User: The target is a phage integrase family protein from Lachnospiraceae, possibly a single domain of it.

Target sequence: MNKRTKALDEETYKWILSVMREGFTYHGVDYRANERIATVLILEYNLGLRVGDILNLTVDSFVKDCSRYRLDIYEQKMGKYRNFNVPDEVYQFIRDYAYEHNISPKSKLFLITERAVLKHLKVVCEFLKLTGIGSHSFRKVLINS

Starting minibinder sequence: MTEFSHQLDYEIYAAGAQLLERLARQTGDPELRRVYRRLGRRFRRRARRYLRLARRARRRRRQ

This is the structural model for those sequences.
């Protein structure tokens, strides 16, 4: 299948997140701030995981290995276990999020469906007059990398 | 909050403010223009706050 989801540049990513975090009014409808969906997309952008796998993460998914943090996960779509290093700043961001929201280390960070993420993203993009953007746009998937 | 989190928030709201002003200039709908500009002013205030917080977190981390 060769239909390309438009890859996000860094500026467009930030535009979408700003509106998601703050909320907005469009055609007389108030769309509340949605920190949870914005955070899911931040993690997709920084970790390169699919939304479905982001939605299965817990704090315990991240383990300290020597001087760095690693993420060991089972990717549902691919049916494979993967591990990779996580930048300290991303790990700290996740820990701060869990602490602020009183999420235990064994609990899923985000109790929301992929469908809900996509619905909200669509409305935000309509408000900002952006086209060609889906959840996969947030993954920094480079053909040469 | 960490330097990464506050710096990210600054960048997010600064970028959003710029887009909203551009959209306000482009639209022919006066009500939508007012919505974009009102939200843009709020985003600029947020960006300034997060920039200060990011700078404070950076100094604490190095000290």
């Amino acid at each position: 299948m060769n239909k390309r989801t438009k890859a996000l540049d860094e500026e467009t990513y930030k535009w979408i997140l700003s509106v998601m975090r703050e909320g907005f009014t469009y055609h007389g409808v108030d769309y509340r701030a949605n920190e949870r969906i914005a955070t899911v997309l931040i993690l997709e952008y920084n970790l390169g995981l699919r939304v479905g796998d982001i939605l299965n993460l817990t704090v315990d998914s991240f383990v300290k290995d020597c001087s760095r943090y690693r993420l060991d996960i089972y990717e549902q779509k691919m049916g494979k276990y993967r591990n990779f290093n996580v930048p300290d700043e991303v790990y700290q961001f996740i820990r701060d999020y869990a602490y602020e929201h009183n999420i235990s280390p064994k609990s899923k960070l985000f109790l929301i469906t992929e469908r809900a993420v996509l619905k909200h993203l669509k409305v935000v993009c309509e408000f900002l007059k952006l086209t060609g953007i889906g959840s996969h746009s947030f993954r920094k998937v480079l053909i040469n990398s | 909050m960490t330097e990464f989190s506050h710096q990210l928030d600054y960048e997010i709201y600064a970028a959003g403010a710029q887009l909203l002003e551009r959209l306000a200039r482009q639209t022919g709908d006066p009500e939508l223009r007012r919505v974009y500009r009102r939200l843009g002013r709020r985003f600029r205030r947020r960006a300034r706050r997060y920039l200060r917080l990011a700078r404070r977190a950076r100094r604490r981390r190095r000290q």

Model: Every structure and binding outcome discussed here is computationally predicted, and none has been measured.

User: Round one puts methionine in place of the binder's Phe4 and tyrosine in place of Phe43. What happens?

Model: The pair is predicted to bind far worse, so the starting design stays. Phe4, in the binder's first helix, rests against target Glu89, while Phe43, in the second, covers target Ser18, Val19 and Glu22. The variant has no reliable pose, and either mutation could be responsible.

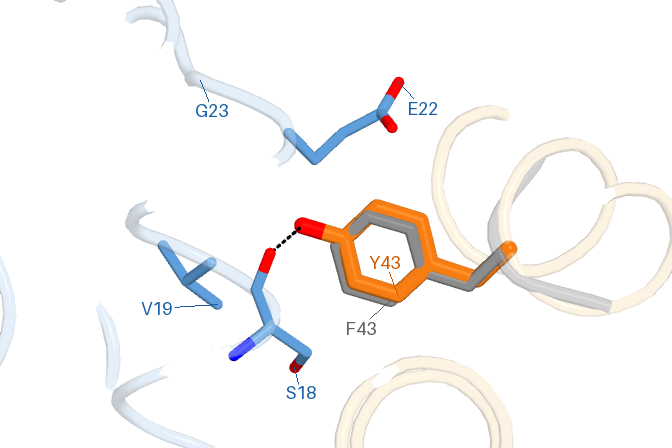
Tyrosine in place of Phe43 near target Ser18, Val19 and Glu22, with the old side chain gray, the new one orange and target residues blue. In every panel, a dashed line is a polar contact in that particular model; the text counts only contacts that most of the models share.

User: What about valine in place of Ile12, with phenylalanine in place of Leu23?

Model: This underperforms the start in silico and is dropped. Both positions lie in the first helix, Ile12 meeting target Lys14, Leu17 and Ser18, and Leu23 meeting target Leu128 and Lys129. The prediction cannot place the variant with confidence, leaving the cause open.

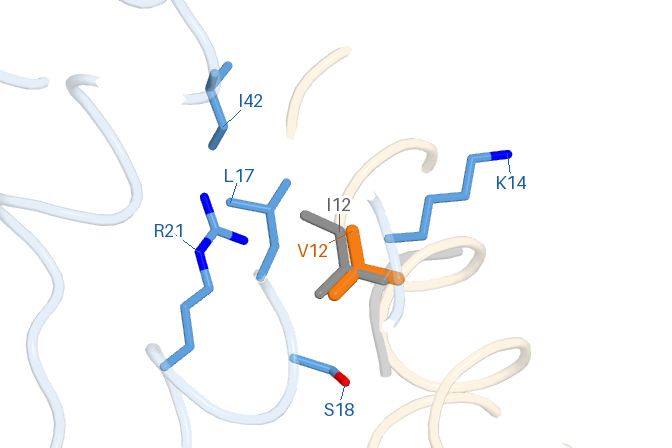
Valine in place of Ile12, beside target Lys14, Leu17 and Ser18.

User: And asparagine in place of Ala15, plus alanine in place of Leu39?

Model: They come out far behind in the prediction and are discarded. Ala15 touches target Lys14 and makes a backbone hydrogen bond with target Trp15, and Leu39 leans on target Phe127. No dependable pose emerges. Shrinking the leucine may remove useful hydrophobic cover, though the asparagine could also be at fault.

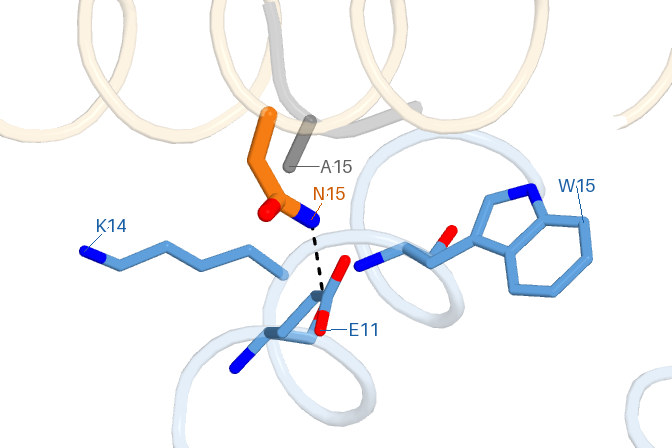
Asparagine in place of Ala15, near target Glu11, Lys14 and Trp15.

User: How does leucine in place of Val35 fare alone?

Model: It is expected to reduce affinity, so valine stays. In the second helix, Val35 sits against target Phe127, whereas the leucine finds no lasting contact. The hydrogen bond from binder Tyr13 to target Glu22 also disappears. A longer side chain may fit poorly here.

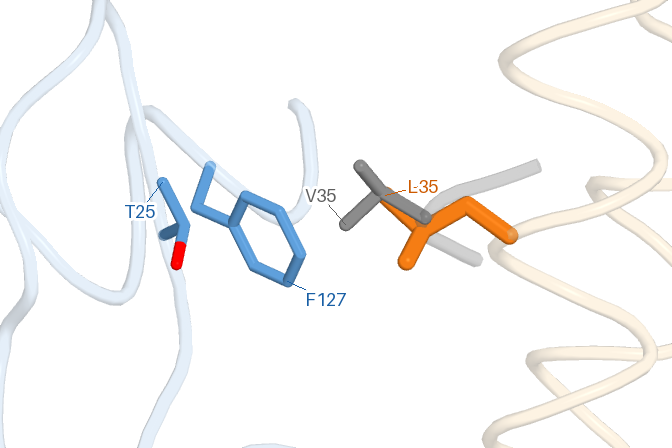
Leucine in place of Val35, with target Thr25 and Phe127.

User: Suppose we have histidine in place of Ile12 and methionine in place of Phe43?

Model: The predicted effect is neutral, and neither is kept. Histidine retains target Lys14 and Leu17, trades target Ser18 for target Tyr13, and hydrogen-bonds to target Arg21. Methionine covers the same residues as Phe43, suggesting that a ring is optional there. Target Glu22 gains a contact with binder Leu39 but loses its hydrogen bond with binder Tyr13.

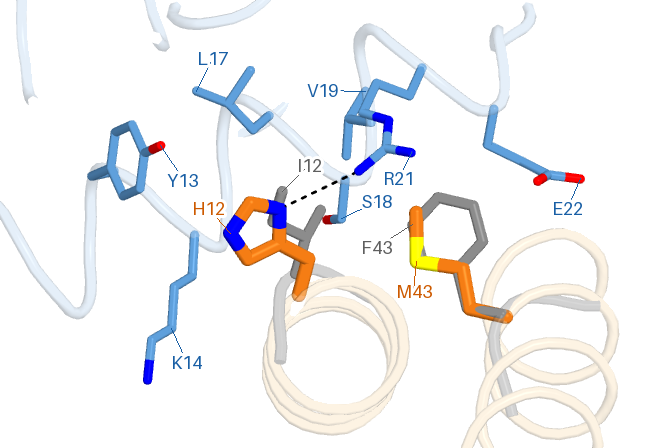
Histidine in place of Ile12 and methionine in place of Phe43, along target Lys14, Leu17, Arg21 and Glu22.

User: What does isoleucine in place of Arg46 do?

Model: It comes out level in the prediction and is not adopted. Arg46, in the second helix, forms a salt bridge with target Glu22. Isoleucine still touches that glutamate but has no charge, so this bridge seems dispensable, perhaps because binder Arg42 supplies another.

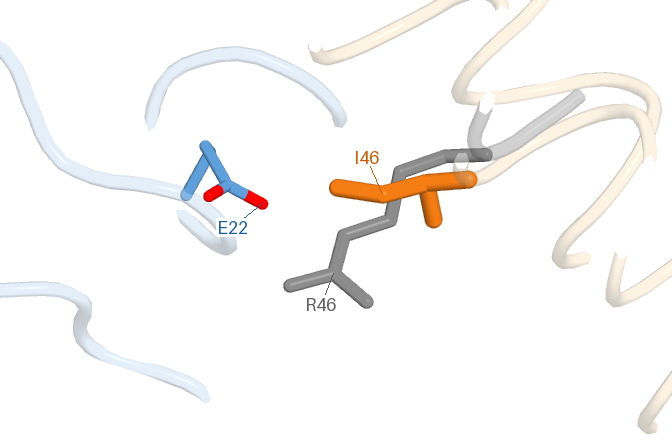
Isoleucine in place of Arg46, next to target Glu22.

User: And threonine in place of Ile12, with lysine in place of Arg46?

Model: Predicted binding is about the same, so the start remains the best design so far. Lysine, also positive, preserves the bridge to target Glu22. The smaller threonine keeps target Ser18 but lets go of Lys14 and Leu17, with no evident cost in this pairing.

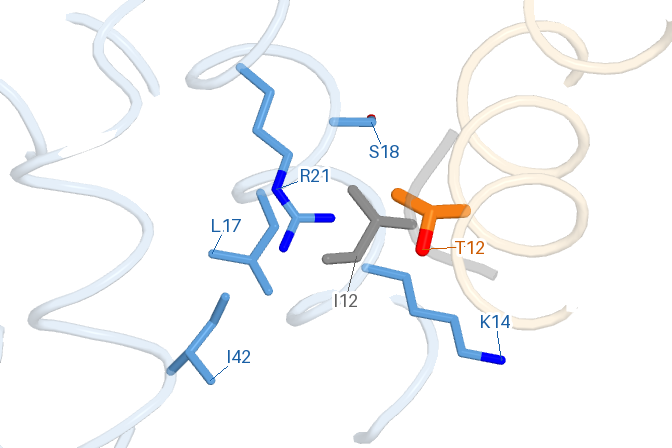
Threonine in place of Ile12, facing target Lys14, Leu17 and Ser18.

User: What happens with glutamine in place of Arg42?

Model: The predicted effect is negative, and arginine stays. Arg42 lies against target Glu22 and pairs with its charge, which neutral glutamine cannot do. The variant's pose is uncertain, but the result suggests that this salt bridge matters more than the one a helical turn away at position 46.

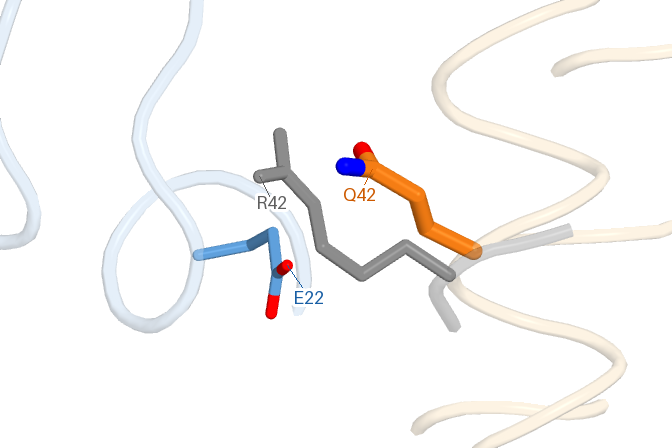
Glutamine in place of Arg42, next to target Glu22.

User: How about tyrosine in place of Phe4 and arginine in place of Tyr36?

Model: That combination is predicted to bind worse and is set aside. Phe4 touches target Glu89, while Tyr36, in the second helix, both rests on target Phe127 and hydrogen-bonds to its backbone. Losing that double role might hurt, but with no trustworthy pose and both mutations present, this is conjecture.

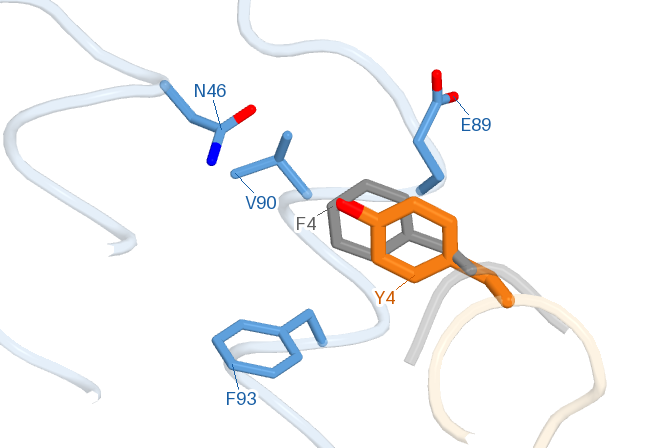
Tyrosine in place of Phe4, near target Asn46, Glu89, Val90 and Phe93.

User: And valine in place of Phe4, alongside phenylalanine in place of Leu32?

Model: These come out behind in the prediction, so neither carries forward. Valine offers less surface toward target Glu89, and phenylalanine adds bulk in the second helix where Leu32 only grazes target Phe127. The model settles on no convincing arrangement, so contacts cannot explain the result.

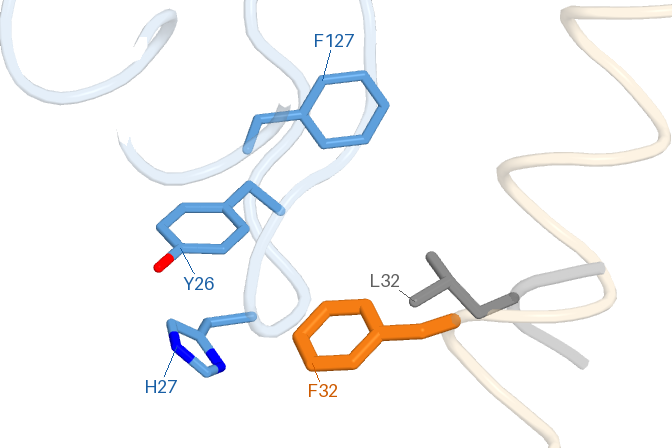
Phenylalanine in place of Leu32, by target Tyr26, His27 and Phe127.

User: What about tryptophan in place of Phe4, with serine in place of Val35?

Model: This outperforms the start in silico by a wide margin and becomes the best design so far. Where phenylalanine met only target Glu89, tryptophan also reaches target Asn46, Val90 and Phe93. Serine gives up valine's contact with target Phe127 and just brushes target Thr25, while binder Leu32 settles onto Phe127. The broad indole ring plausibly fills a partly hydrophobic patch, although its contribution cannot be separated from the serine's.

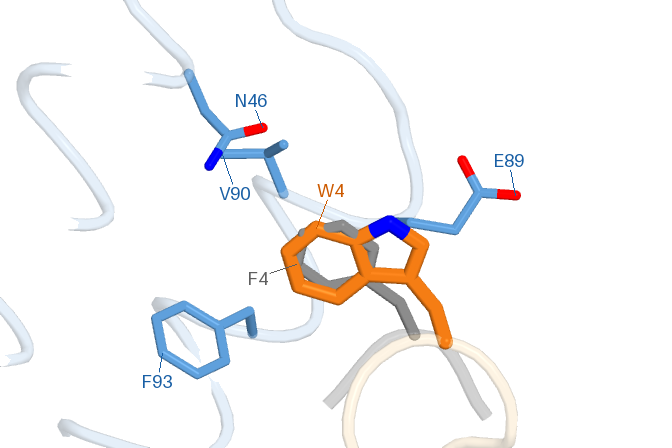
Tryptophan in place of Phe4, among target Asn46, Glu89, Val90 and Phe93.

User: On that design, what do isoleucine in place of Ala15 and arginine in place of Leu19 do?

Model: They are expected to enhance affinity, and both join the best design so far. Isoleucine loses the backbone hydrogen bond to target Trp15 but touches target Glu11 as well as Lys14. Arginine, also in the first helix, keeps leucine's contact with target Trp15 and leaves Leu128, adding a salt bridge to target Glu11 and a hydrogen bond to target Thr12. Its long stem and charged tip seem suited to an aromatic ring beside an acid. Elsewhere, binder Thr2 hydrogen-bonds to target Glu89, Leu23 reaches target Trp15, and Ser35 meets target Phe127. The credit belongs to the pair.

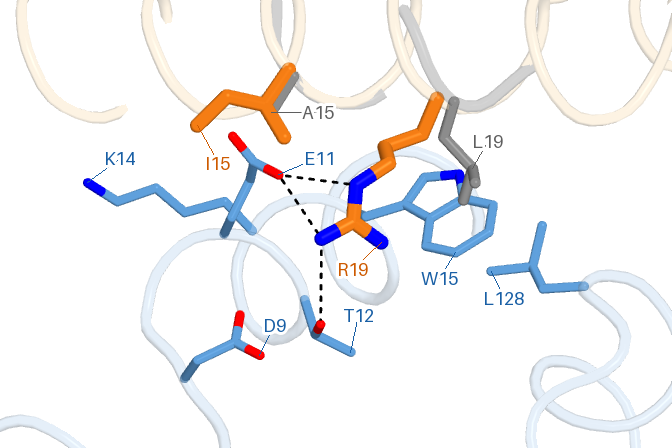
Arginine in place of Leu19 and isoleucine in place of Ala15, near target Glu11, Thr12, Lys14 and Trp15.

User: What happens with alanine in place of Tyr10?

Model: It underperforms the best design so far in silico, so tyrosine stays. Neither side chain holds a steady target contact from this spot in the first helix, so the effect is presumably indirect. Binder Thr2 loses its hydrogen bond to target Glu89, Trp4 its contact with target Asn46, and Arg19 its packing against target Glu11.

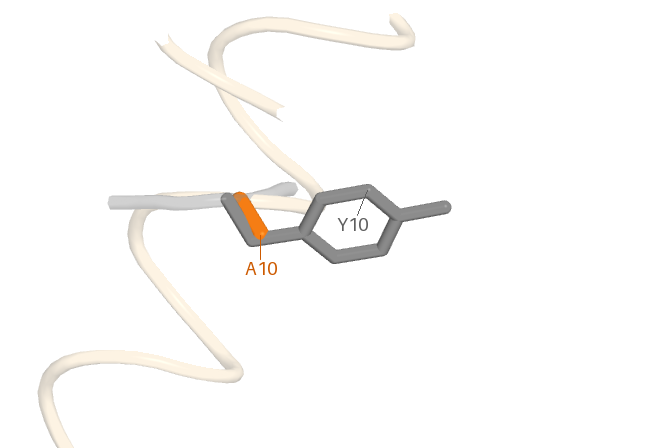
Alanine in place of Tyr10, with the old binder overlaid on the new pose and no target residue near enough to draw.

User: And tryptophan in place of Leu32?

Model: The prediction shows no real change, and leucine is retained. Both side chains lie against target Tyr26 and Phe127, so the larger ring finds no new partner. A few contacts elsewhere fade, including binder Ser35 with target Phe127.

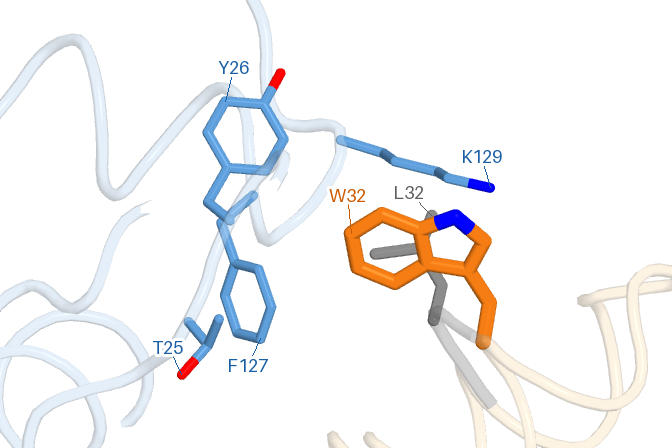
Tryptophan in place of Leu32, beside target Tyr26 and Phe127.

User: How does the binder take phenylalanine in place of both Ile12 and Arg19?

Model: The predicted effect is strongly negative, and both are rejected. Phe12 exchanges target Leu17 for Trp15. Phe19 keeps target Trp15 but cannot make arginine's polar links to target Glu11 and Thr12. The binder shifts, gaining contacts with target Val19 and Lys129 while its N-terminal end loses those with target Glu89, Gln92 and Asp96. Added bulk, lost charge or both may drive the move.

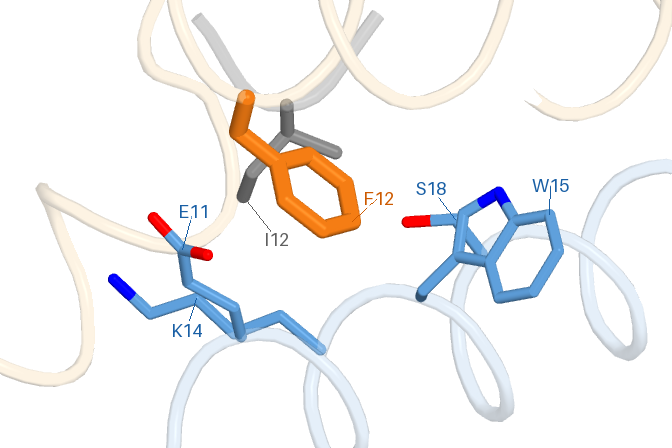
Phenylalanine in place of Ile12 near target Lys14, Trp15 and Ser18, with the old binder overlaid on the new pose.

User: What about leucine in place of Met1?

Model: It performs about equally in silico and is not carried forward. Either residue touches target Asp96 from the binder's opening loop, which suggests some tolerance there, even though binder Thr2 loses its hydrogen bond to target Glu89.

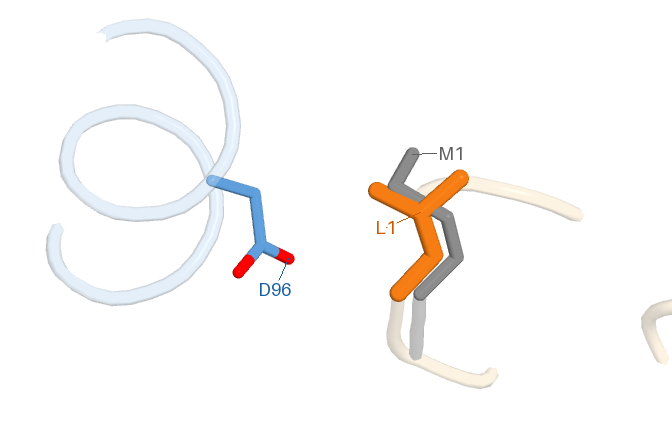
Leucine in place of Met1, next to target Asp96.

User: And alanine in place of Glu31, together with lysine in place of Leu39?

Model: This variant is predicted to bind much worse and is dropped. Glu31, in the second helix, only skims target His27 and Gly28, whereas Leu39 presses against target Phe127. No credible pose results. A charge may be unwelcome in that hydrophobic contact, but neither replacement of Leu39 comes alone, so the blame is uncertain.

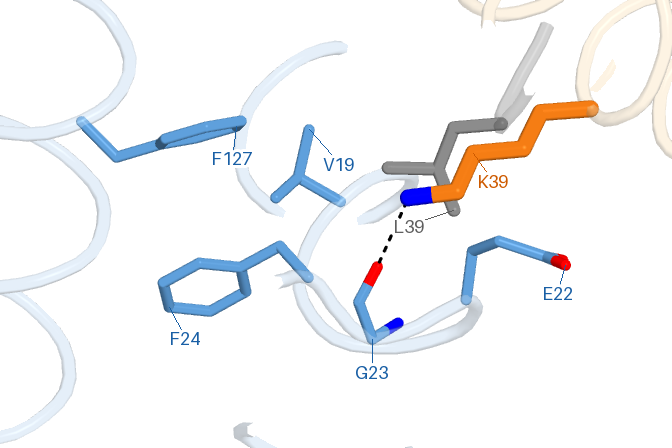
Lysine in place of Leu39, near target Val19, Glu22, Phe24 and Phe127.

User: What does methionine in place of Arg19 do?

Model: It comes out behind in the prediction, so arginine remains. Methionine still touches target Trp15, but the salt bridge to target Glu11 and the hydrogen bond to target Thr12 vanish, as does binder Thr2's bond to target Glu89. As a lone mutation, it supports the inference that arginine's charged tip is useful here.

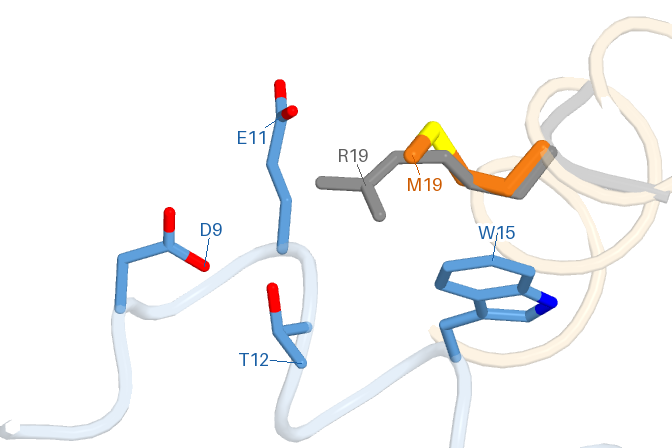
Methionine in place of Arg19, by target Glu11, Thr12 and Trp15.

User: How about methionine in place of Leu20?

Model: The predicted effect is positive, making this the best design so far. Leu20, in the first helix, hardly reaches target Trp15 and Leu128, while methionine nestles against both. Its longer, flexible chain probably fits this hydrophobic surface better. Binder Ser35 loses touch with target Phe127, and Arg19 and Arg46 pack less closely against their target glutamates but keep their salt bridges.

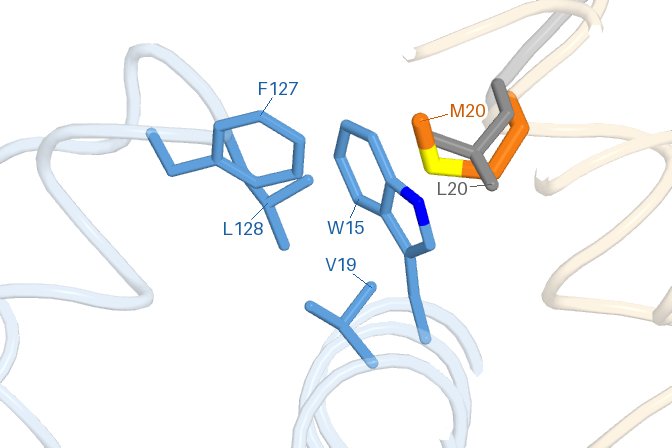
Methionine in place of Leu20, near target Trp15, Val19, Phe127 and Leu128.

User: Which design is best overall?

Model: The one from that last round, which has a confidently modelled interface and is predicted to bind far better than the start. Its mutations are Trp4, Ile15, Arg19, Met20 and Ser35.

Final sequence: MTEWSHQLDYEIYAIGAQRMERLARQTGDPELRRSYRRLGRRFRRRARRYLRLARRARRRRRQ

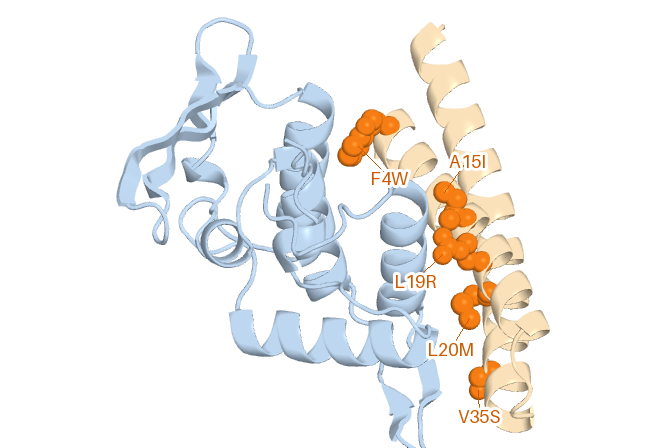
The final complex, with the target pale blue, the binder pale orange and the side chains that differ from the start shown as orange spheres.

User: So what does this target want from a binder?

Model: Along the binder's first helix, the predictions favor tryptophan at position 4 against target Asn46, Glu89, Val90 and Phe93, arginine at 19 spanning target Trp15 and Glu11, and methionine at 20 against target Trp15 and Leu128. Isoleucine at 15 accompanies them, though it and the tryptophan are only assessed with partner mutations.

Along the second helix, they favor keeping Leu32, Tyr36 and Leu39 around target Phe127, a nonpolar side chain at 43 over target Ser18 and Val19, and arginine at 42 for target Glu22. The support for positions 36, 39 and 43 rests on contacts and paired mutations. Binder positions 1 and 46 look more forgiving.

The predictions argue against removing the charge at binder position 19 or 42, placing leucine at 35, or putting phenylalanine at both 12 and 19. They also favor keeping binder Tyr10, which appears to matter despite having no steady contact with the target.